User: The target is glutamyl-tRNA amidotransferase, with this sequence: MSLKDRLRDDSIAHLKAGNELEKTTLRNILSAIGTKEKSGKNPSELNDQDVENLLRKEVGNREETAGLAAKDGRTELAERELAEAAFISTYLPKMLDEAQAQDIVERIMAELAADHDLTMKDMGQAMKLVGAEIAGRFDGKAVSQMVRAKLG

The starting minibinder is: SLSNLRKPPPGTRAGRRWEARKADARGYKKAALRQQQRLGIRFQAAAADGGQAKKAKRLAREMPDVPREIRELSPLLKALS

Structure prediction before any mutation:
């Protein structure tokens, strides 16, 4: 079951349960997915990583709005925005800390080095293997820096 | 669609599908209004800060899409009434 399918199923479940915050939030998300799929040169379906990236952006937008609302004394709006952000965050995989990301990079780079000395020519394959395992759970620029540190 | 101009009797399978589509459309309109509020707040803050001109322009480009979405849902809700 794709993340998009799970979001759709949950939207229906929350509608039936009368969970106003959750149903409204999921409808924002499903609308944003639909808009993204129609944008660009060719309409295309978002995969799970695309949906996760969209969810992270939607969390950030709500956290920003909450901060602005709080500064303006609109505490109920700020609390609503943070509650929506927290709900969206339940769909995101648990983020890795730096030590966990480093362990993954070190393990994969050691496996890749088993049959030859690594050079910058291996950057693409290394990033493909490491990126597949990290799966967006750590900052991609930091990951590429970790990978480069393991090349000769 | 025109095939749904007449409301089916309540309690029937068709009536339940009609009410579900109507509730879904109302829910999307409510969600769009929430998004409009959020974009408005972020835009006004960026526009008020001289160092965020690019962000204000980006948000201004996004704002017409939300009122358009709201306008597109209103005819559907009227057709399903």
């Amino acid at each position: 079951m794709s993340l998009k399918d799970r979001l759709r199923d949950d939207s229906i479940a929350h509608l039936k349960a009368g969970n106003e915050l959750e149903k409204t939030t999921l409808r924002n998300i499903l609308s944003a997915i639909g808009t993204k799929e129609k944008s660009g040169k060719n309409p295309s379906e978002l995969n799970d990583q695309d949906v996760e990236n969209l969810l992270r952006k939607e969390v950030g937008n709500r956290e920003e709005t909450a901060g602005l609302a709080a500064k303006d004394g609109r505490t109920e709006l700020a609390e609503r925005e943070l509650a929506e952000a927290a709900f969206i965050s339940t769909y995101l995989p648990k983020m890795l800390d730096e030590a966990q990301a480093q362990d993954i990079v070190e393990r994969i780079m050691a496996e890749l080095a088993a049959d030859h000395d690594l050079t910058m020519k291996d950057m693409g394959q290394a990033m493909k293997l490491v990126g597949a395992e990290i799966a967006g759970r750590f900052d991609g620029k930091a990951v590429s820096q970790m990978v480069r540190a393991k090349l000769g | 669609s025109l095939s749904n101009l007449r409301k089916p009797p309540p309690g029937t399978r068709a009536g339940r599908r009609w009410e579900a589509r109507k509730a879904d459309a109302r829910g999307y309109k409510k969600a769009a209004l929430r998004q409009q509020q959020r974009l408005g707040i972020r835009f006004q803050a960026a526009a008020a800060d001289g160092g965020q001109a690019k962000k204000a322009k980006r948000l201004a480009r996004e704002m017409p899409d939300v009122p358009r979405e709201i306008r597109e849902l209103s005819p559907l809700l009227k057709a399903l009434s």

What is the site like?

Expert: It is mostly helical. The target offers acidic residues such as E20, E64, E81 and E84, basic ones such as R27, K57, R62 and R80, and uncharged ones such as N61, T65 and L68. The binder's first helix makes most of the starting contacts. All structures and binding effects here are calculated estimates that experiments would have to confirm.

User: What does D24S+K30E+P64R+P67A do to the binder?

Expert: It is computed to be favorable and becomes the parent sequence. The contacts don't explain why: S24 gives up a salt bridge to target R27, and E30 turns attraction to target E20 into a like-charge pairing. Positions 64 and 67 make no lasting contact. Removing their prolines may steady the second helix, but no substitution is isolated.

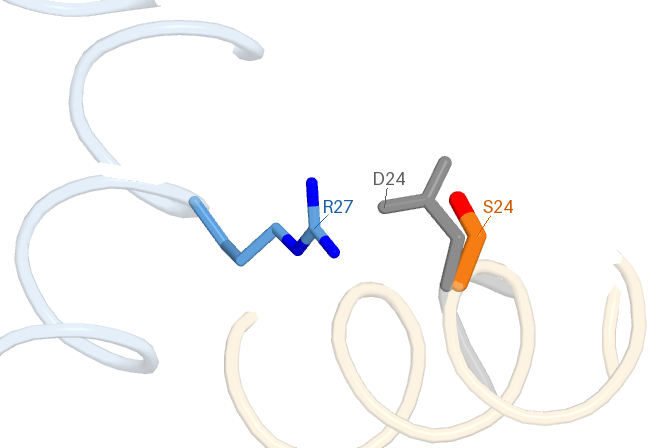
D24S beside target R27, with the old side chain gray, the new one orange and the target blue. Only one of the repeated predictions is pictured each time, with dashes for its possible hydrogen bonds; the description keeps to bonds found in a majority of the models.

User: What about I41A on that parent?

Expert: This is computed to be unfavorable, so I41 stays. Isoleucine rests against target T65, L68 and R74, whereas alanine hardly reaches them. The shorter side chain probably leaves nonpolar surface uncovered.

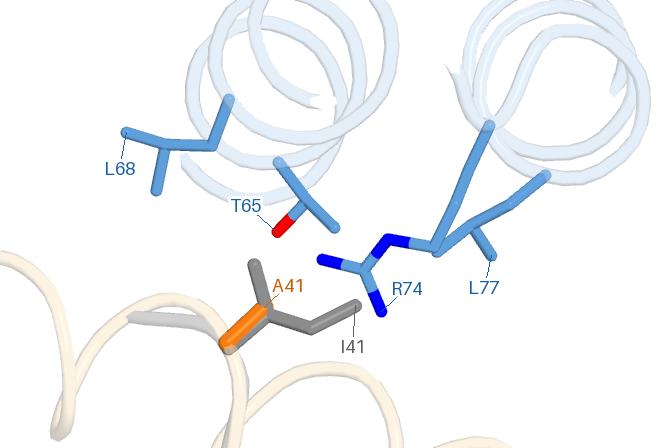
I41A with target T65, L68, R74 and L77.

User: And R42L+D65Q+E69L?

Expert: The combination is computed to be favorable, making it the new parent sequence. R42 had a hydrogen bond to target N61 and a salt bridge to E64; leucine instead lies against both, plus T65. Binder Q65 gains contact with target T35, while L69, like the glutamate before it, only grazes target S31. Binder E62 also pairs with target K57, and binder Q37 loosens from target L77. Better packing may outweigh the lost polar bonds, though the credit cannot be divided.

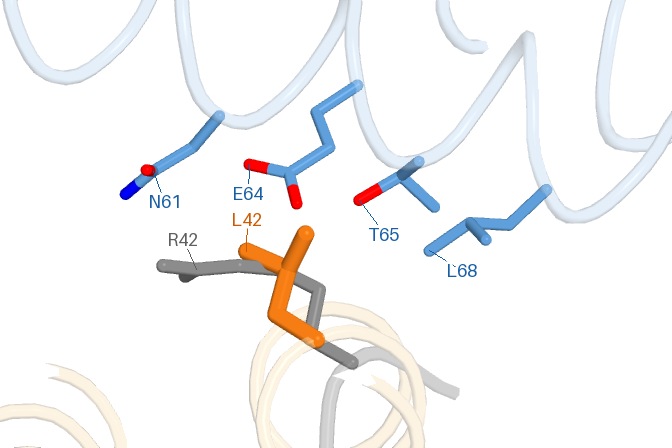
R42L with target N61, E64, T65 and L68.

User: How does Y28V+R34V+E62V compare?

Expert: It is computed to be neutral and is not kept. V28 loses most contact with target R27, V34 trades salt bridges to target E81 and E84 for packing on T24, and V62 releases target K57. New contacts, including binder Q35 against target N28, may compensate, as may removing R34 from beside the positive target R80.

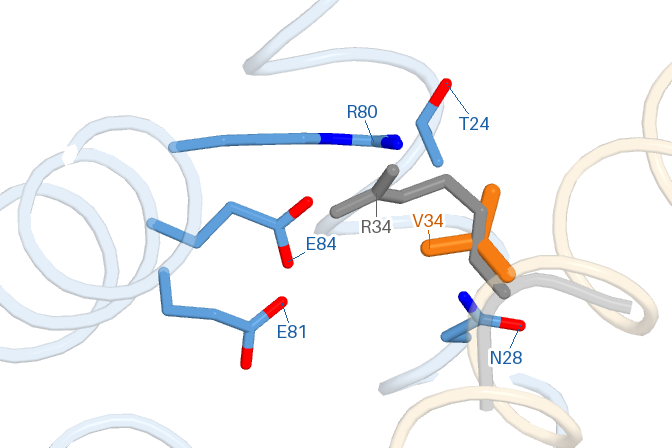
R34V with target T24, N28, R80, E81 and E84.

User: What happens with K55R?

Expert: No real change is computed, and K55 remains. Either positive side chain forms the salt bridge to target E64.

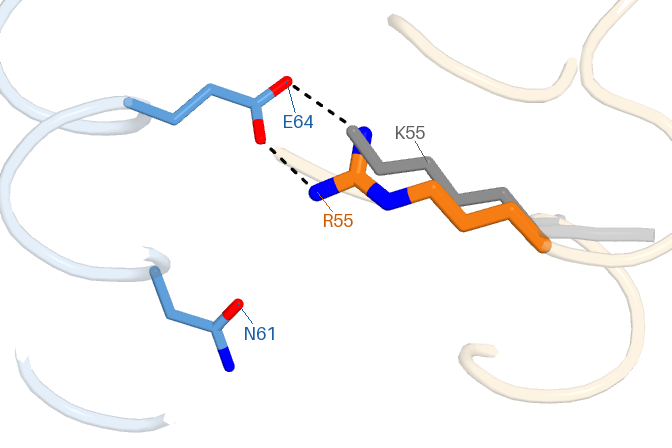
K55R with target N61 and E64.

User: What about R34M+Q37E+L42R+Q65D?

Expert: That design is computed to be unfavorable and is dropped. M34 lies against target T24 and R80 but cannot form arginine's salt bridges, and D65 loses target T35. E37 gains a salt bridge to target R74, and R42 restores its bonds to target N61 and E64. New charge pairs therefore don't guarantee a predicted gain, although no single substitution can be blamed.

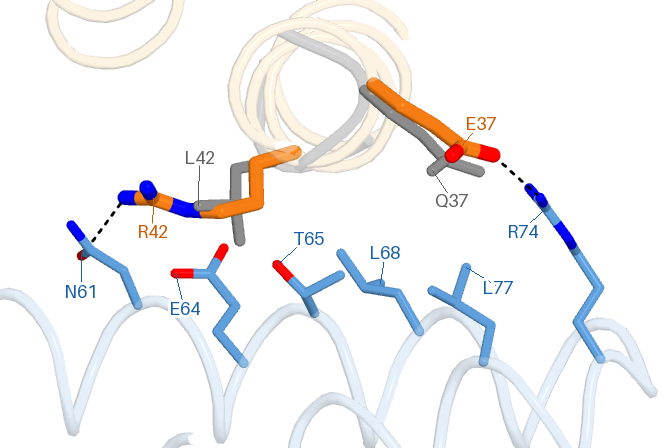
L42R and Q37E with target N61, E64, T65, L68, R74 and L77.

User: And S24A+R38H+L39E+L42V?

Expert: It is computed to be strongly unfavorable. R38 packed against target N61, R62 and T65 while bridging to E81 and E84. Histidine hydrogen-bonds to N61 and T65 but loses both bridges. V42 moves toward target L68, and A24 and E39 lose already faint contacts. The whole binder shifts, pulling its Y28 and A31 off target R27.

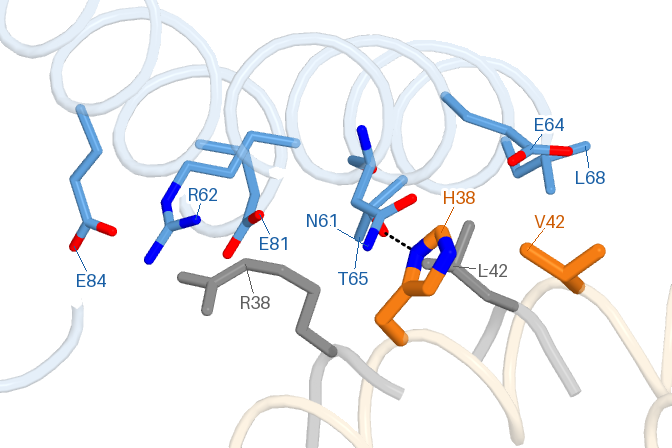
R38H and L42V with target N61, R62, E64, T65, L68, E81 and E84.

User: What does R38Y do alone?

Expert: Tyrosine is computed to be strongly unfavorable. It retains packing against target N61, R62 and T65 and adds a hydrogen bond to E58, but the salt bridges to E81 and E84 vanish. This suggests that arginine's charge matters, despite the positive target R62 nearby.

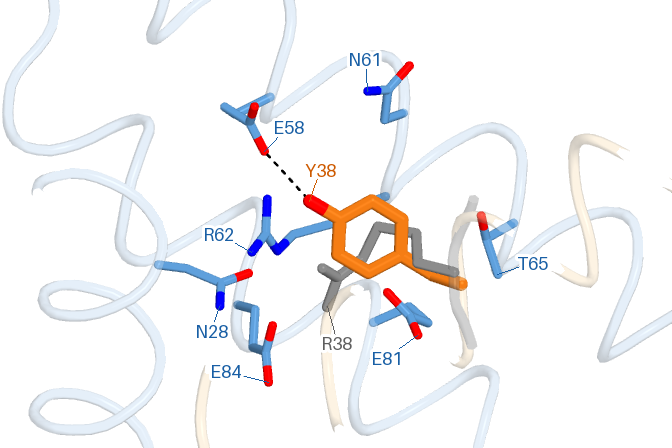
R38Y with target N28, E58, N61, R62, T65, E81 and E84.

User: How about R38F+L42M+R58K?

Expert: This too is computed to be strongly unfavorable. F38 keeps arginine's packing partners without its salt bridges, M42 leaves target N61 and T65 for L68, and K58 loses a marginal contact with target K57. The binder shifts, and its A31 loses a backbone hydrogen bond to target N28. The missing charge at 38 is a plausible contributor.

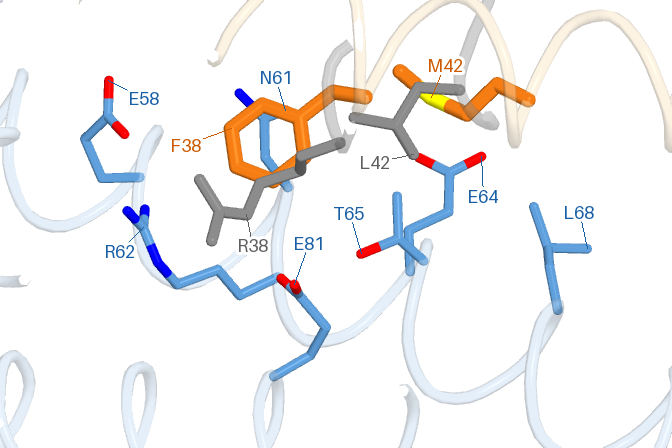
R38F and L42M with target E58, N61, R62, E64, T65, L68 and E81.

User: And L42F by itself?

Expert: The substitution is computed to be strongly unfavorable. The ring still meets target N61 and E64 but exchanges T65 for L68, and binder R38 loses its packing on N61. Phenylalanine may be too bulky to sit here without disturbing that neighbor.

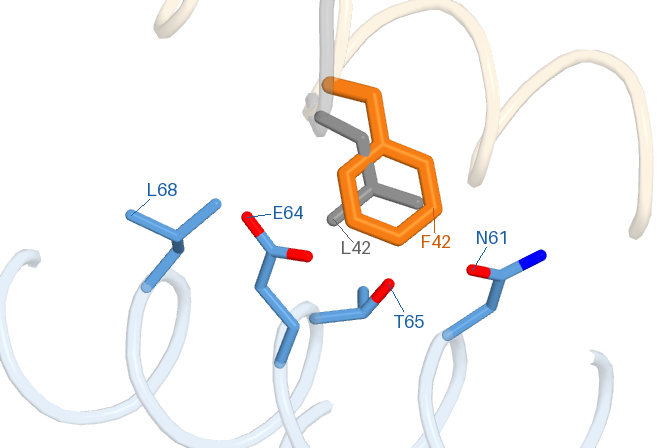
L42F with target N61, E64, T65 and L68.

User: What does A20R do?

Expert: It is computed to be neutral, so A20 stays. Neither side chain engages the target consistently, leaving the added charge without a partner there.

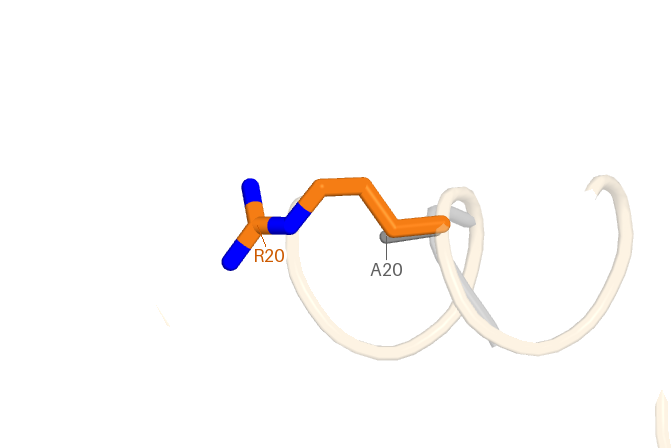
A20R, with no target residue near enough to draw.

User: And S81A?

Expert: Essentially no difference is computed, and serine is retained. This residue ends the binder in a loop, without stable target contact in either form.

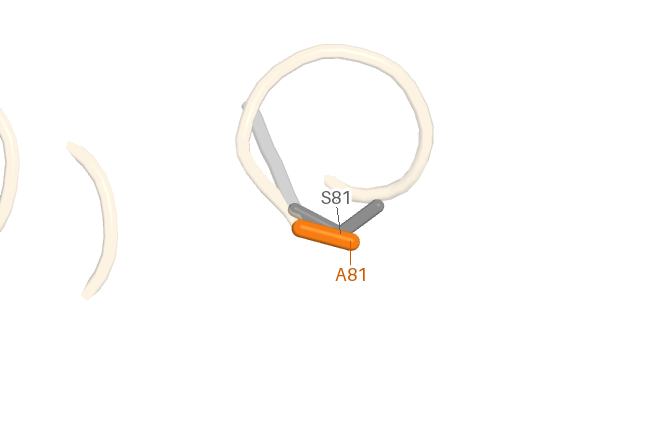
S81A, with no target residue close enough to show.

User: What about Q65M?

Expert: Methionine is computed to be neutral and is not adopted. It lies against target T35 as glutamine does, suggesting that this contact doesn't require the amide.

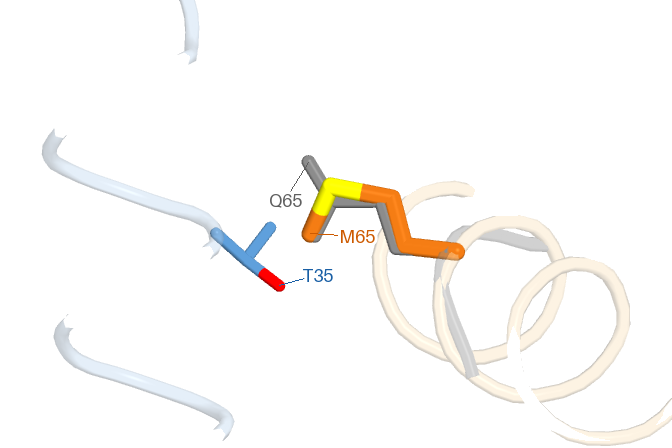
Q65M beside target T35.

User: How does A32N fare?

Expert: Its effect is computed to be neutral, leaving the parent sequence unchanged. Alanine brushes target N28, while asparagine hydrogen-bonds to target S31. That bond may only repay the cost of displacing water.

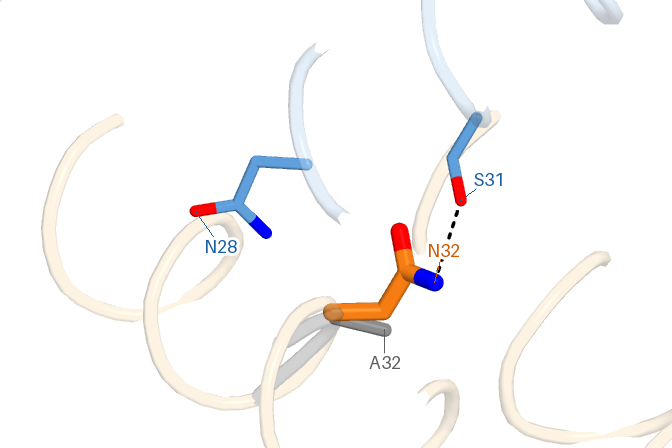
A32N with target N28 and S31.

User: What does R38H do on its own?

Expert: It is computed to be strongly unfavorable. Histidine touches target R62, T65 and E81, but, being shorter and mostly uncharged, replaces neither salt bridge. Binder R34 also loses its packing on target R80. This substitution alone could account for the earlier H38 design's result.

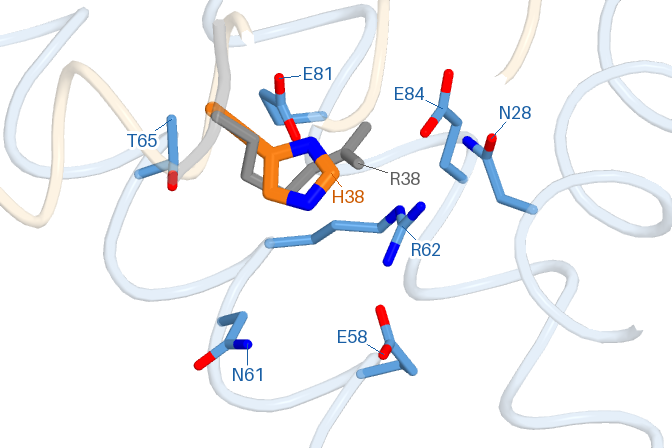
R38H with target N28, E58, N61, R62, T65, E81 and E84.

User: And R58L?

Expert: That is computed to be neutral, and R58 stays. Arginine only skims target K57, so little is given up when leucine loses the contact.

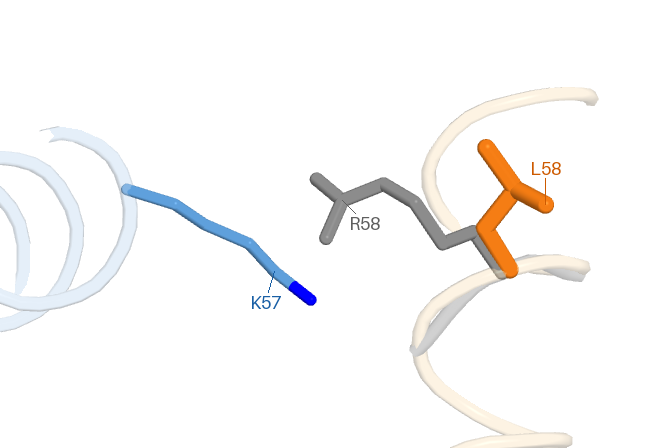
R58L near target K57.

User: What about S24T+L39M+L42E+E62D?

Expert: The set is computed to be strongly unfavorable. No reliable binding arrangement emerges, so the new contacts are unknown. In the parent's arrangement, E42 would put a negative charge beside target E64, and the shorter D62 might not reach target K57, but both explanations are conjecture.

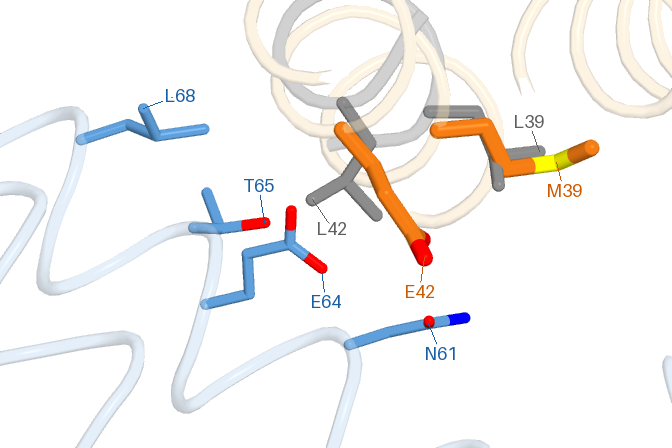
L42E and L39M laid onto the parent's pose, with target N61, E64, T65 and L68.

User: How does R34L+R38Q+K55A+E62Q turn out?

Expert: It is computed to be strongly unfavorable, and the binder docks differently. The salt bridges to target E81, E84, E64 and K57 all disappear from these positions. Now Q38 meets target L77, Q62 hydrogen-bonds to target T65 and E81, and L34 and A55 make only glancing contacts. Those charge pairs may together have set the binder's orientation.

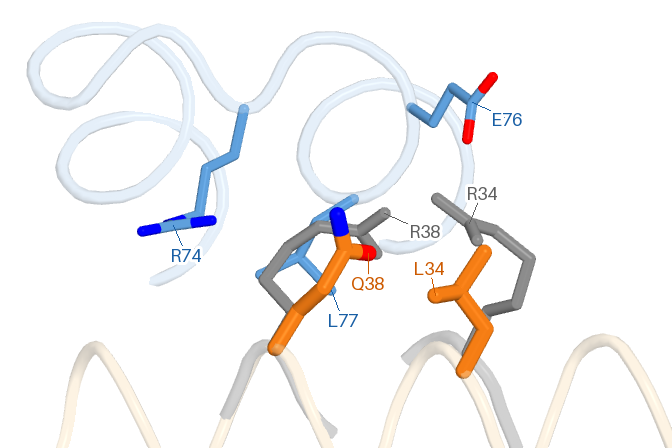
R38Q and R34L with target R74, E76 and L77, the old binder laid onto the new pose.

User: And P75E?

Expert: This is computed to be favorable and is carried forward. Neither residue holds a contact with the target, so the interface doesn't explain the gain. Glutamate may suit the second helix better, since proline lacks the backbone NH used in helical hydrogen bonding.

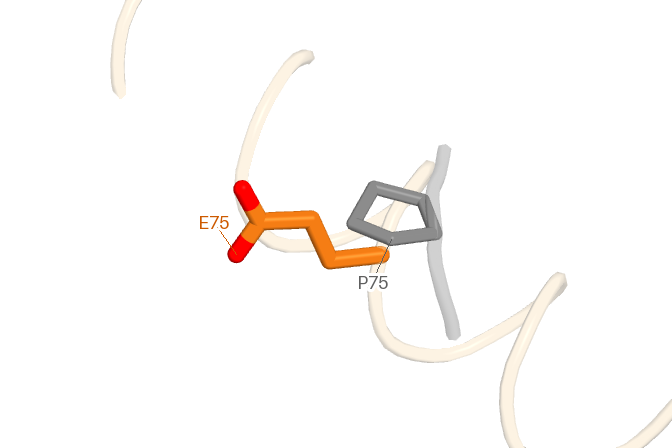
P75E, with no target residue within drawing range.

User: Which design is best overall, and what does this target want?

Expert: The best carries D24S+K30E+R42L+P64R+D65Q+P67A+E69L+P75E. It is computed to be far more favorable than the start, with a confidently predicted interface. Its sequence is: SLSNLRKPPPGTRAGRRWEARKASARGYKEAALRQQQRLGILFQAAAADGGQAKKAKRLAREMRQVARLIRELSELLKALS

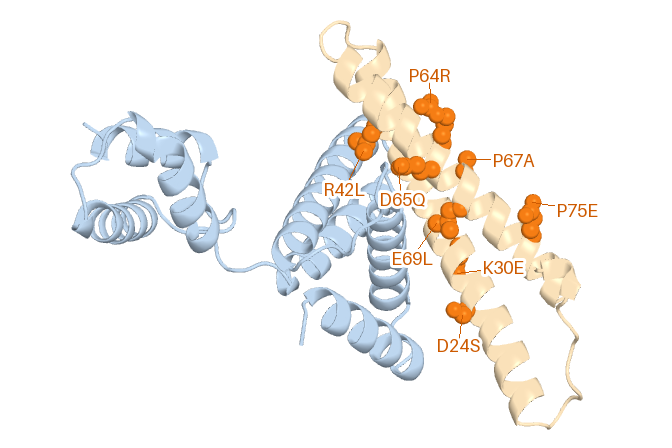
The final complex, with the target pale blue, the binder pale orange and side chains that differ from the start as orange spheres.

The predictions favor arginine at binder position 38 above all, lying across target N61, R62 and T65 and reaching E81 and E84. Beside it they favor medium-sized aliphatic side chains: I41 against target T65 and L68, and L42 against target N61, E64 and T65.

Around this core, binder Y28 and A31 cover target R27, and R34, K55 and E62 supply salt bridges, though Y28, R34 and E62 can be replaced together at little predicted cost. Binder position 55 accepts lysine or arginine, and 65 accepts glutamine or methionine. Replacing prolines in the second helix may also help, although only P75E is tested alone.

The predictions disfavor aromatic or uncharged replacements at 38, shrinking 41 to alanine, phenylalanine at 42, and stripping away the salt bridges all at once.